User: What surface does this nanobody cover on its target, a nucleotidyltransferase domain-containing protein from Pseudomonadota?

Target: MIDVTPSELSLVQTILHAGLPPAHVFVFGSRSKGTAKPASDLDLAVDAGAALNFDVMAHLAAAFEEAPLPYNIDIVDLNAISPEFRALIDAHKIALPGFE

Starting nanobody: EVQLVESGGGVVQPGGSLRLSCAASGFTFRRYLMYWYRQAAGIERELIASILKEGLATYVKSVKGRFTISRDNSENTMYLQMNSLRAEDTGLYYCAKNANLFGSVKVIVEGAVDYWGQGTLVTVSS

Computed backbone of the complex, before any changes:
């Protein structure tokens, strides 16, 4: 279960649809494990089949910075990390609705 | 000003143990992926362990099973427990902070470091 409100989820989905190529997106960290506090980060992991270019990530960062969300967004590109780090994320990740 | 201060290094015999500490200040420690690196004489620093905000950890093969990275977010401190030490573990051990690339939205790049500690020397010799 992903620990975000329906309005927060809708806003996150809208930003991701506008900014990403076709991709799987996951939540990991405290909001995927039910241990989140109100100000906890939202940790997102993205798998677009290949590493995302810097401009895509910069545009996403700018969009999330402007969004009226009550927490910070962390974004990890699953195609730009070591297999060991990916395995850590994979063990706890939950698919973001709409990005399965 | 970000500061990372390592301690706990020393001289130990092969098979021995040491516990390193990294005291962090000047940033919100609990939000960041943290690393231990080491540097033997004449080679580049190598990443040896990484720890996520929640305490989950990865290790390079040469230390896996012997070293344990941990963190106490309430004390802004990261640790490295080193057991079964070998001569090849000799070197300077550095605490490192993952870089923040985009203001309040953070893009996590594994092994990207923006601040280093000064290092603590570990010598494994008989």
């Amino acid at each position: 279960m992903i620990d975000v409100t329906p309005s927060e989820l809708s806003l996150v989905q809208t930003i991701l649809h506008a900014g990403l190529p076709p991709a799987h997106v996951f939540v990991f960290g405290s909001r995927s494990k039910g241990t989140a506090k109100p100000a906890s980060d939202l940790d997102l992991a993205v798998d677009a089949g290949a590493a995302l270019n810097f401009d895509v990530m910069a545009h996403l960062a700018a969009a999330f910075e402007e969004a009226p969300l009550p927490y910070n967004i962390d974004i990890v590109d699953l195609n730009a990390i070591s297999p060991e780090f990916r395995a850590l994320i994979d063990a706890h990740k939950i698919a973001l609705p709409g990005f399965e | 000003e970000v500061q990372l201060v390592e301690s706990g290094g020393g001289v130990v015999q092969p098979g021995g143990s040491l516990r390193l500490s990294c005291a962090a200040s000047g940033f919100t420690f609990r939000r960041y992926l943290m690393y231990w690196y080491r540097q033997a004489a004449g080679i580049e620093r190598e990443l040896i362990a990484s720890i996520l905000k929640e305490g989950l950890a990865t290790y390079v093969k040469s230390v896996k099973g012997r070293f344990t990275i941990s963190r106490d977010n309430s004390e802004n401190t990261m640790y490295l427990q080193m057991n079964s030490l070998r001569a090849e573990d000799t070197g300077l051990y550095y605490c490192a902070k993952n870089a923040n690339l985009f203001g309040s939205v953070k893009v996590i790049v594994e092994g990207a470091v923006d601040y280093w500690g000064q290092g603590t020397l570990v010598t494994v010799s008989s």

Reply: It covers an exposed strand edge and the neighbouring helices and loops, a surface mixing hydrophobic and acidic side chains. All structures and binding outcomes here are computed predictions, with no laboratory measurement behind them. Numbering runs sequentially along each chain and follows no antibody scheme.

User: What does K106S/V107Y do to the binder?

Reply: In CDR3, K106 pairs its backbone with target I73 and I75 and forms a salt bridge with D74, while V107 rests on target M57. The mutant scores level with the start, which remains the running best. Serine keeps the backbone pairing and hydrogen-bonds to D74, and tyrosine adds a hydrogen bond to target D77. These may offset the lost salt bridge.

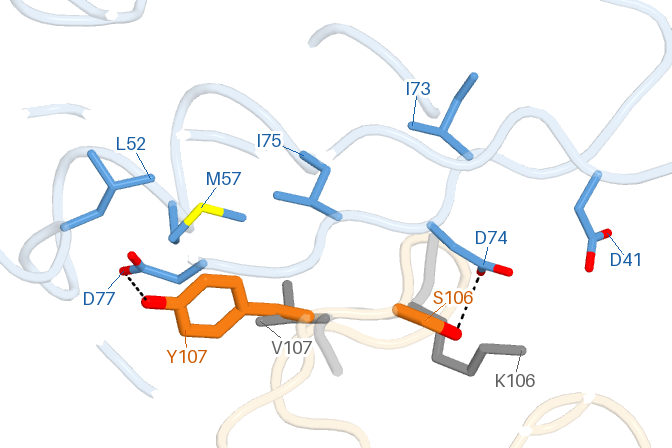
K106S/V107Y near target M57, D74 and D77, with old side chains gray, new ones orange and target residues blue. Only one of the repeated predictions is pictured each time, with dashes for its possible hydrogen bonds; the discussion ignores those that don't recur across predictions.

User: How about R31K/K53Y?

Reply: R31 in CDR1 pairs with target D41 and touches N72, and K53 in CDR2 forms salt bridges with target D41, D43 and D74. This pair scores below the start. No reliable pose emerges, though removing a positive charge from the aspartate cluster is a plausible cost.

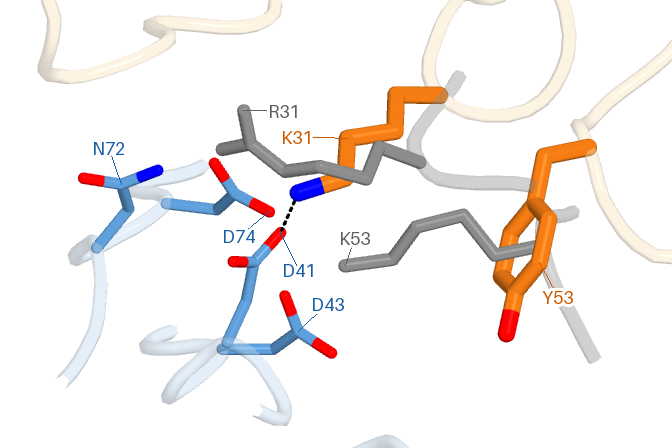
R31K/K53Y beside target D41, D43, N72 and D74.

User: And S104Y/V107A?

Reply: S104 in CDR3 only grazes target E65, N72 and I73, while V107 lies against target M57. The result falls below the start, with the binder's placement uncertain. Tyrosine might crowd the site or alanine might cover too little of M57, but the effects cannot be separated.

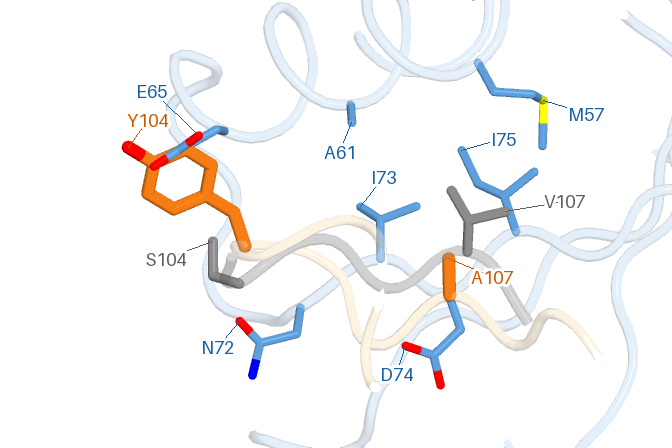
S104Y/V107A laid onto the earlier design's pose, near target M57, E65, N72 and I73.

User: What happens with K53S alone?

Reply: This replaces the lysine facing target D41, D43 and D74, and it scores below the start. There is no trustworthy pose to inspect. Both a small and a large neutral replacement now accompany a drop, suggesting that the charge matters.

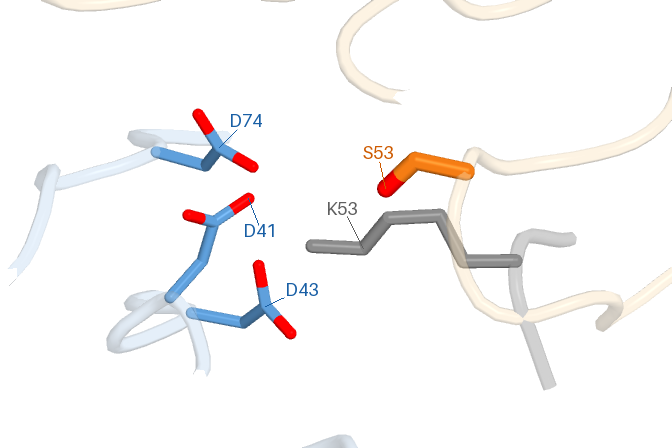
K53S with target D41, D43 and D74.

User: What about E54T/F102W?

Reply: Binder E54 touches target G29 and sits near the like charge of D43. Binder F102 lies on the target helix bearing F54, A58 and A61. Together the changes score below the start and leave the pose unresolved. Tryptophan may be too bulky, outweighing any relief of repulsion, but either change could be responsible.

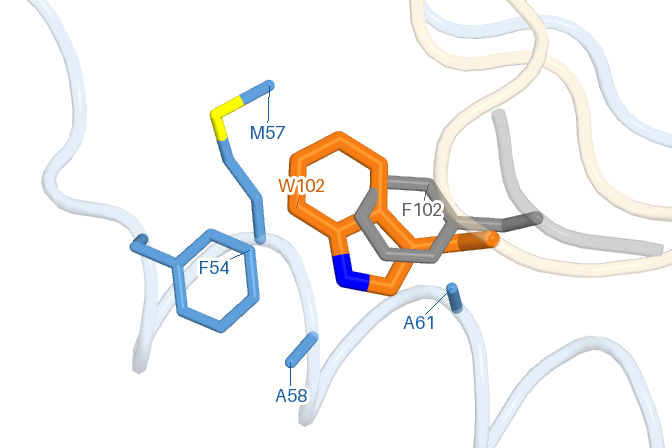
F102W by target F54, M57, A58 and A61.

User: How does Y59R/K106I fare?

Reply: Y59 in CDR2 makes no lasting target contact, while K106 has its strand pairing and its salt bridge to target D74. The mutant scores above the start and becomes the running best. R59 also lacks a steady partner, and I106 keeps backbone pairing with target I75. Binder R30 takes over the salt bridge to target D41 from R31 and K53, and binder L56 reaches target F28. Isoleucine's preference for strands may help, though neither change is isolated.

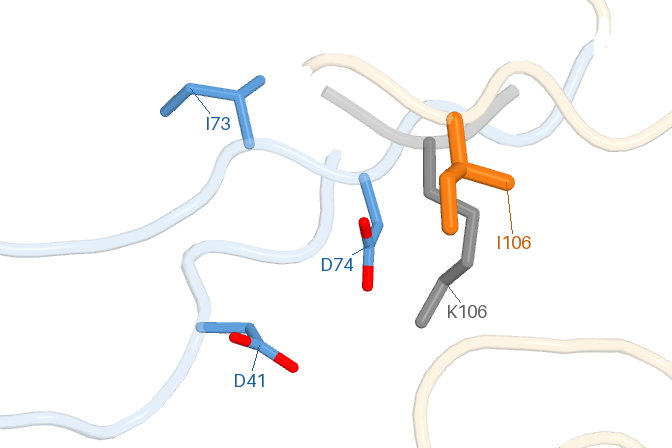
K106I near target D41, I73 and D74.

User: What does L52Y do on that background?

Reply: Binder L52, in CDR2, sits against target F28 and F85. Tyrosine scores above the running best and is carried forward. It keeps both contacts and reaches target V76, while binder K53 regains its salt bridge to target D41. The larger ring probably fills this hydrophobic patch more completely.

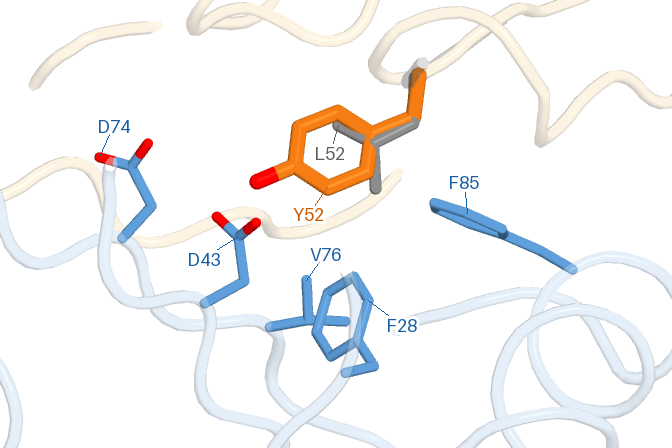
L52Y among target F28, V76 and F85.

User: And R31M?

Reply: R31 now touches target N72 and forms a salt bridge with D74. Methionine lands far below the running best, without a dependable pose. It offers length but no charge, so the likely loss is arginine's attraction to the acidic patch.

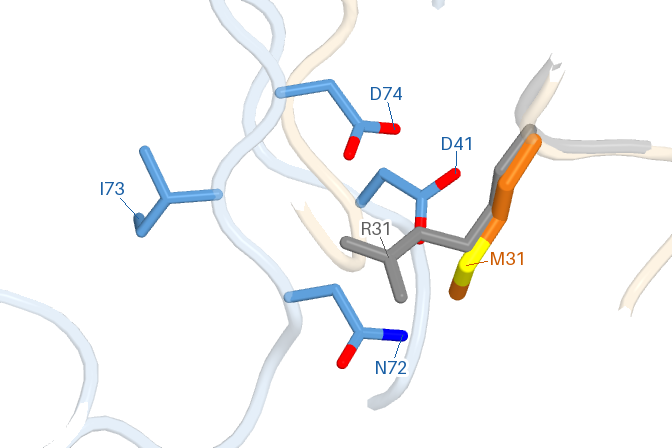
R31M laid onto the earlier design's pose, beside target D41, N72 and D74.

User: What comes of Y52L/S104N?

Reply: Y52 contacts target F28, V76 and F85, and S104 brushes target E65 and I73. This mutant scores below the running best. N104 settles against E65, but leucine no longer reaches V76, and binder K53 loses a salt bridge to target D74. Giving up the ring is the likelier cause, given the earlier result at that position.

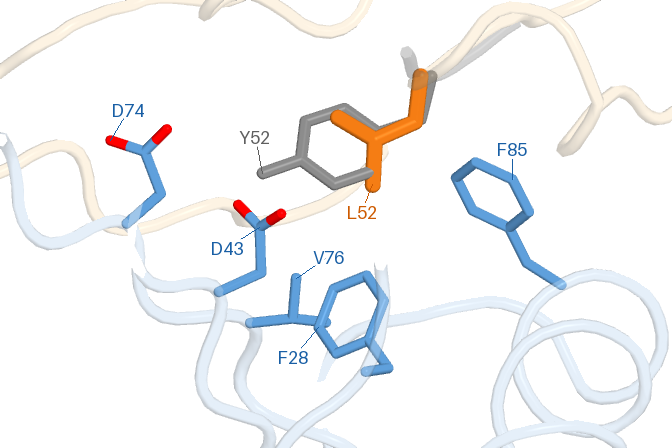
Y52L with target F28, V76 and F85.

User: And Y52L/V113I?

Reply: Y52 covers the same patch, whereas V113 in CDR3 has no regular target partner. Again the score is below the running best. I113 gains no contact and leucine again loses target V76, which supports a preference for tyrosine at binder position 52.

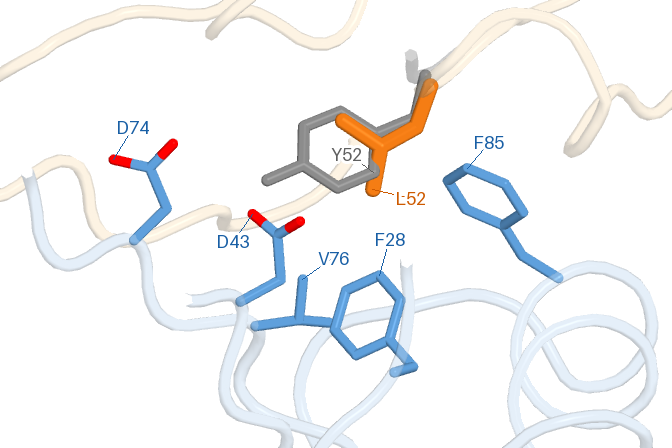
Y52L facing target F28, V76 and F85.

User: What about E110S?

Reply: E110 in CDR3 pairs its backbone with target A80, lies against I81 and F85, and hydrogen-bonds to both the backbone and side chain of S82. Serine scores below the running best. It retains the bonds to the target backbone but loses the packing and the bond to the S82 side chain. Glutamate's reach appears useful here.

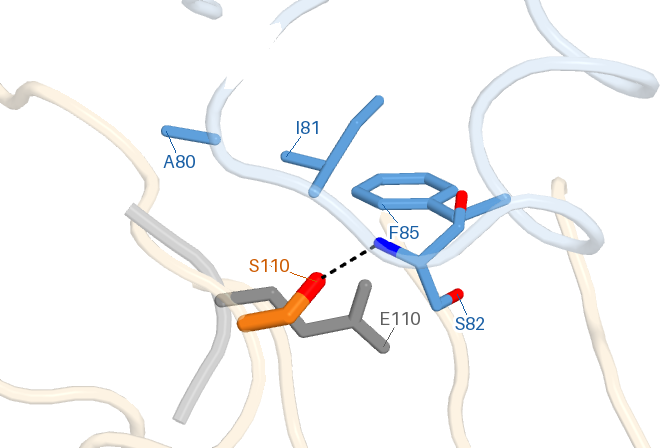
E110S beside target A80, I81, S82 and F85.

User: How does L56F/F102T compare?

Reply: L56 in CDR2 touches target F28, F85 and L88, while F102 covers target F54, M57, A58 and A61. The mutant roughly ties with the running best and is not kept. F56 adds target I89, whereas T102 holds only M57 and A58, with binder L101 picking up target F54. A gain at one site may cancel a loss at the other.

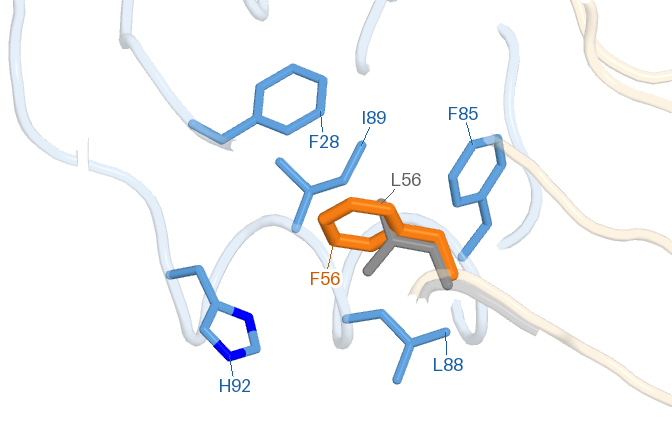
L56F among target F28, F85, L88, I89 and H92.

User: What does I108W do?

Reply: I108 in CDR3 rests on target V76 and pairs its backbone with I75 and D77. Tryptophan scores far below the running best. It keeps the V76 and I75 contacts, but the D77 bond disappears and binder V109 leaves target A80. The bulky ring probably distorts the strand pairing.

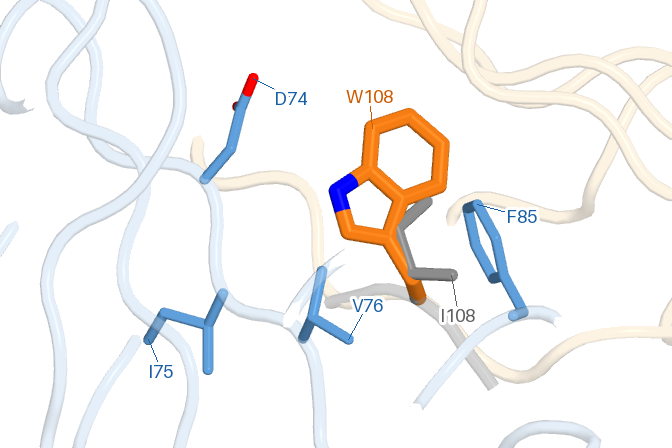
I108W near target I75, V76 and F85.

User: And L56F/V105M?

Reply: L56 meets target F28, F85 and L88, and V105 in CDR3 meets target A61, I73 and I75. This combination scores above the running best and replaces it. F56 again adds target I89, while M105 extends to target L60 and F64. Binder R31 also regains its salt bridge to target D41. Fuller hydrophobic packing is a likely reason, although this mutant alone cannot divide the credit.

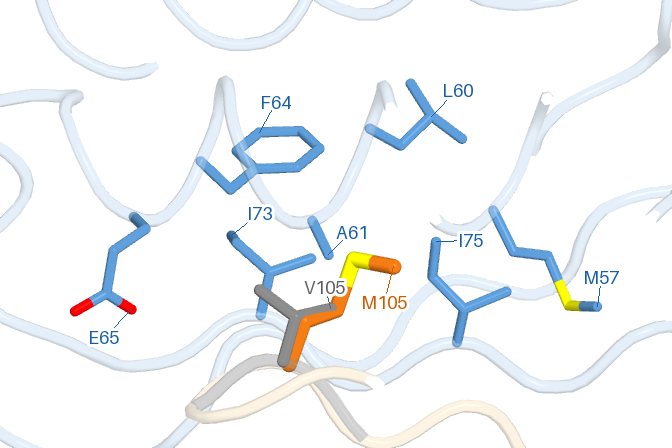
V105M with target L60, A61, F64, I73 and I75.

User: What happens with G55E/S104N?

Reply: G55 in CDR2 hardly reaches target L88, and S104 now hydrogen-bonds to target E65. The score rises above the running best, so both changes stay. E55 forms a salt bridge with target K33, while N104 only skims the target. The new charge pair seems the likelier contributor, but it is not tested alone.

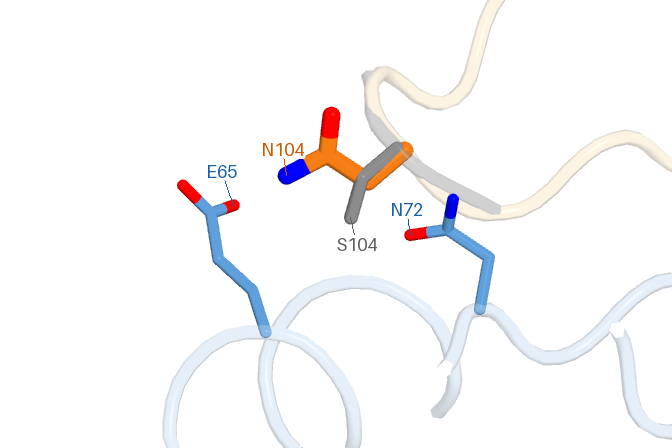
S104N beside target E65 and N72.

User: How about T28D?

Reply: Binder T28, in CDR1, has no persistent target contact. The mutant scores about even with the running best, which stands. Aspartate finds no partner either, consistent with a position outside the interface.

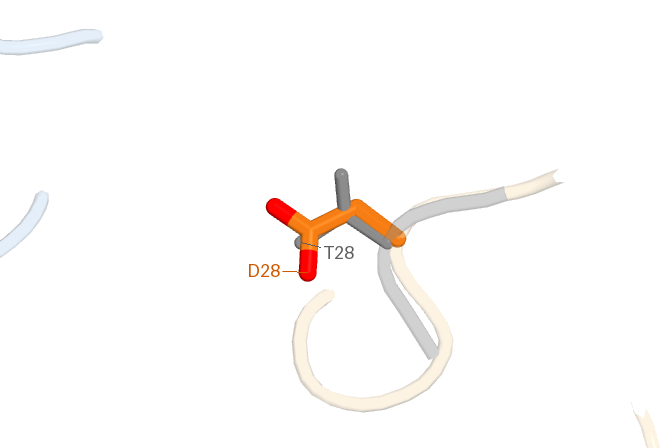
T28D, with no target residue close enough to draw.

User: What does F102D/M105R do?

Reply: F102 lies on target F54, M57 and A58, and M105 nestles among target M57, L60, A61, F64 and I75. The pair scores far below the running best. D102 has no stable contact and R105 just brushes A61. Burying charges against this nonpolar face is probably too costly, though each change's share is unknown.

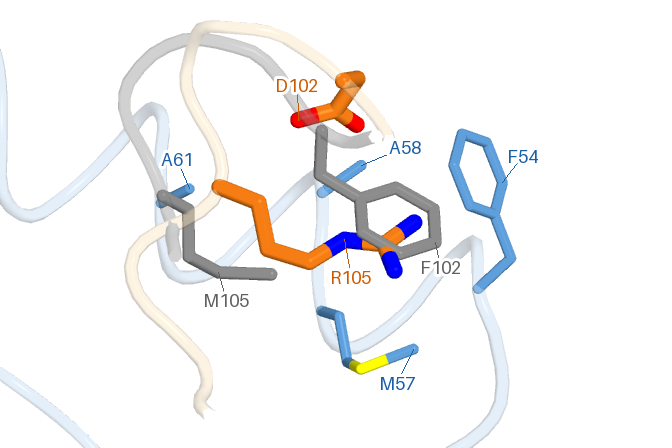
F102D/M105R near target F54, M57, A58 and A61, with the old binder laid onto the new pose.

User: And M105V by itself?

Reply: M105 spans the hydrophobic site between the target helix and I75. Returning to valine scores below the running best. It reaches only target A61 and F64, losing M57, L60 and I75. This isolates a benefit from methionine, probably because its long, flexible side chain fills the site.

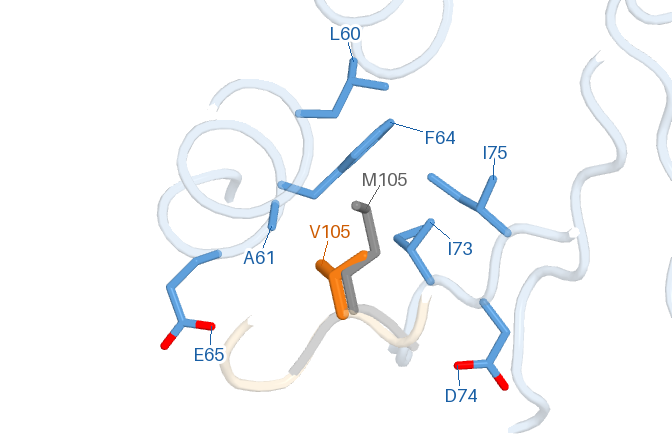
M105V among target L60, A61, F64 and I75.

User: What about R30K?

Reply: R30 in CDR1 forms a salt bridge with target D41. Lysine scores much the same as the running best, and arginine is retained. K30 makes no steady contact, so this bridge appears dispensable, perhaps because binder R31 also engages D41.

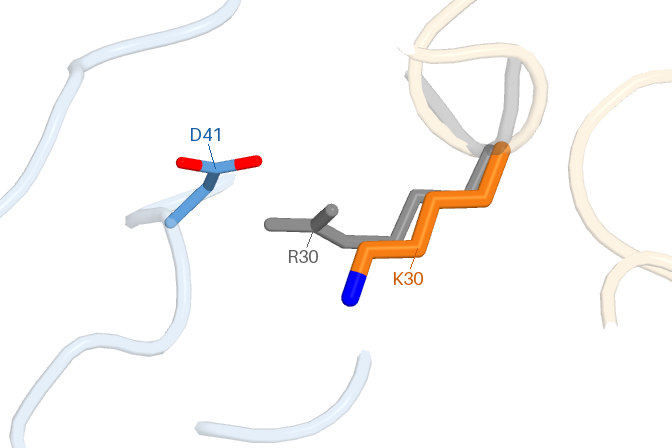
R30K beside target D41.

User: Which design is best overall, and what does this target want from a binder?

Reply: The best carries L52Y/G55E/L56F/Y59R/S104N/V105M/K106I. It scores far above the start, with a confidently predicted interface.

Its sequence: EVQLVESGGGVVQPGGSLRLSCAASGFTFRRYLMYWYRQAAGIERELIASIYKEEFATRVKSVKGRFTISRDNSENTMYLQMNSLRAEDTGLYYCAKNANLFGNMIVIVEGAVDYWGQGTLVTVSS

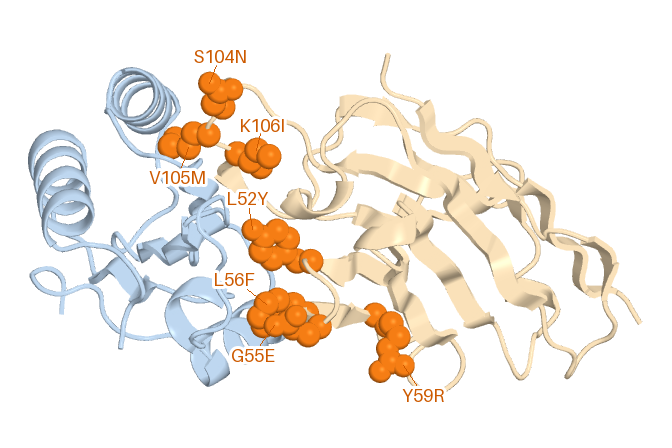
The whole final complex, with the target pale blue, the binder pale orange and side chains that differ from the start as orange spheres.

The predictions favor a CDR3 that runs along the target's exposed strand, with binder I106 and I108 pairing through their backbones and E110 reaching target S82. Lysine at binder position 106 is unnecessary.

Beside that strand, they favor well-fitted hydrophobic side chains. Binder M105 fills the site around target L60 and F64, with F102 and V107 covering target M57. Binder Y52 spans target F28, V76 and F85, and F56 extends that cover, although its separate benefit is unproven.

They also favor positive charges at binder positions 31 and 53, facing target D41, D43 and D74, and possibly a glutamate at 55 opposite target K33. They argue against neutralizing those positive residues, shortening binder residues 52, 105 or 110, placing tryptophan at 108, or putting charges at 102 and 105 together.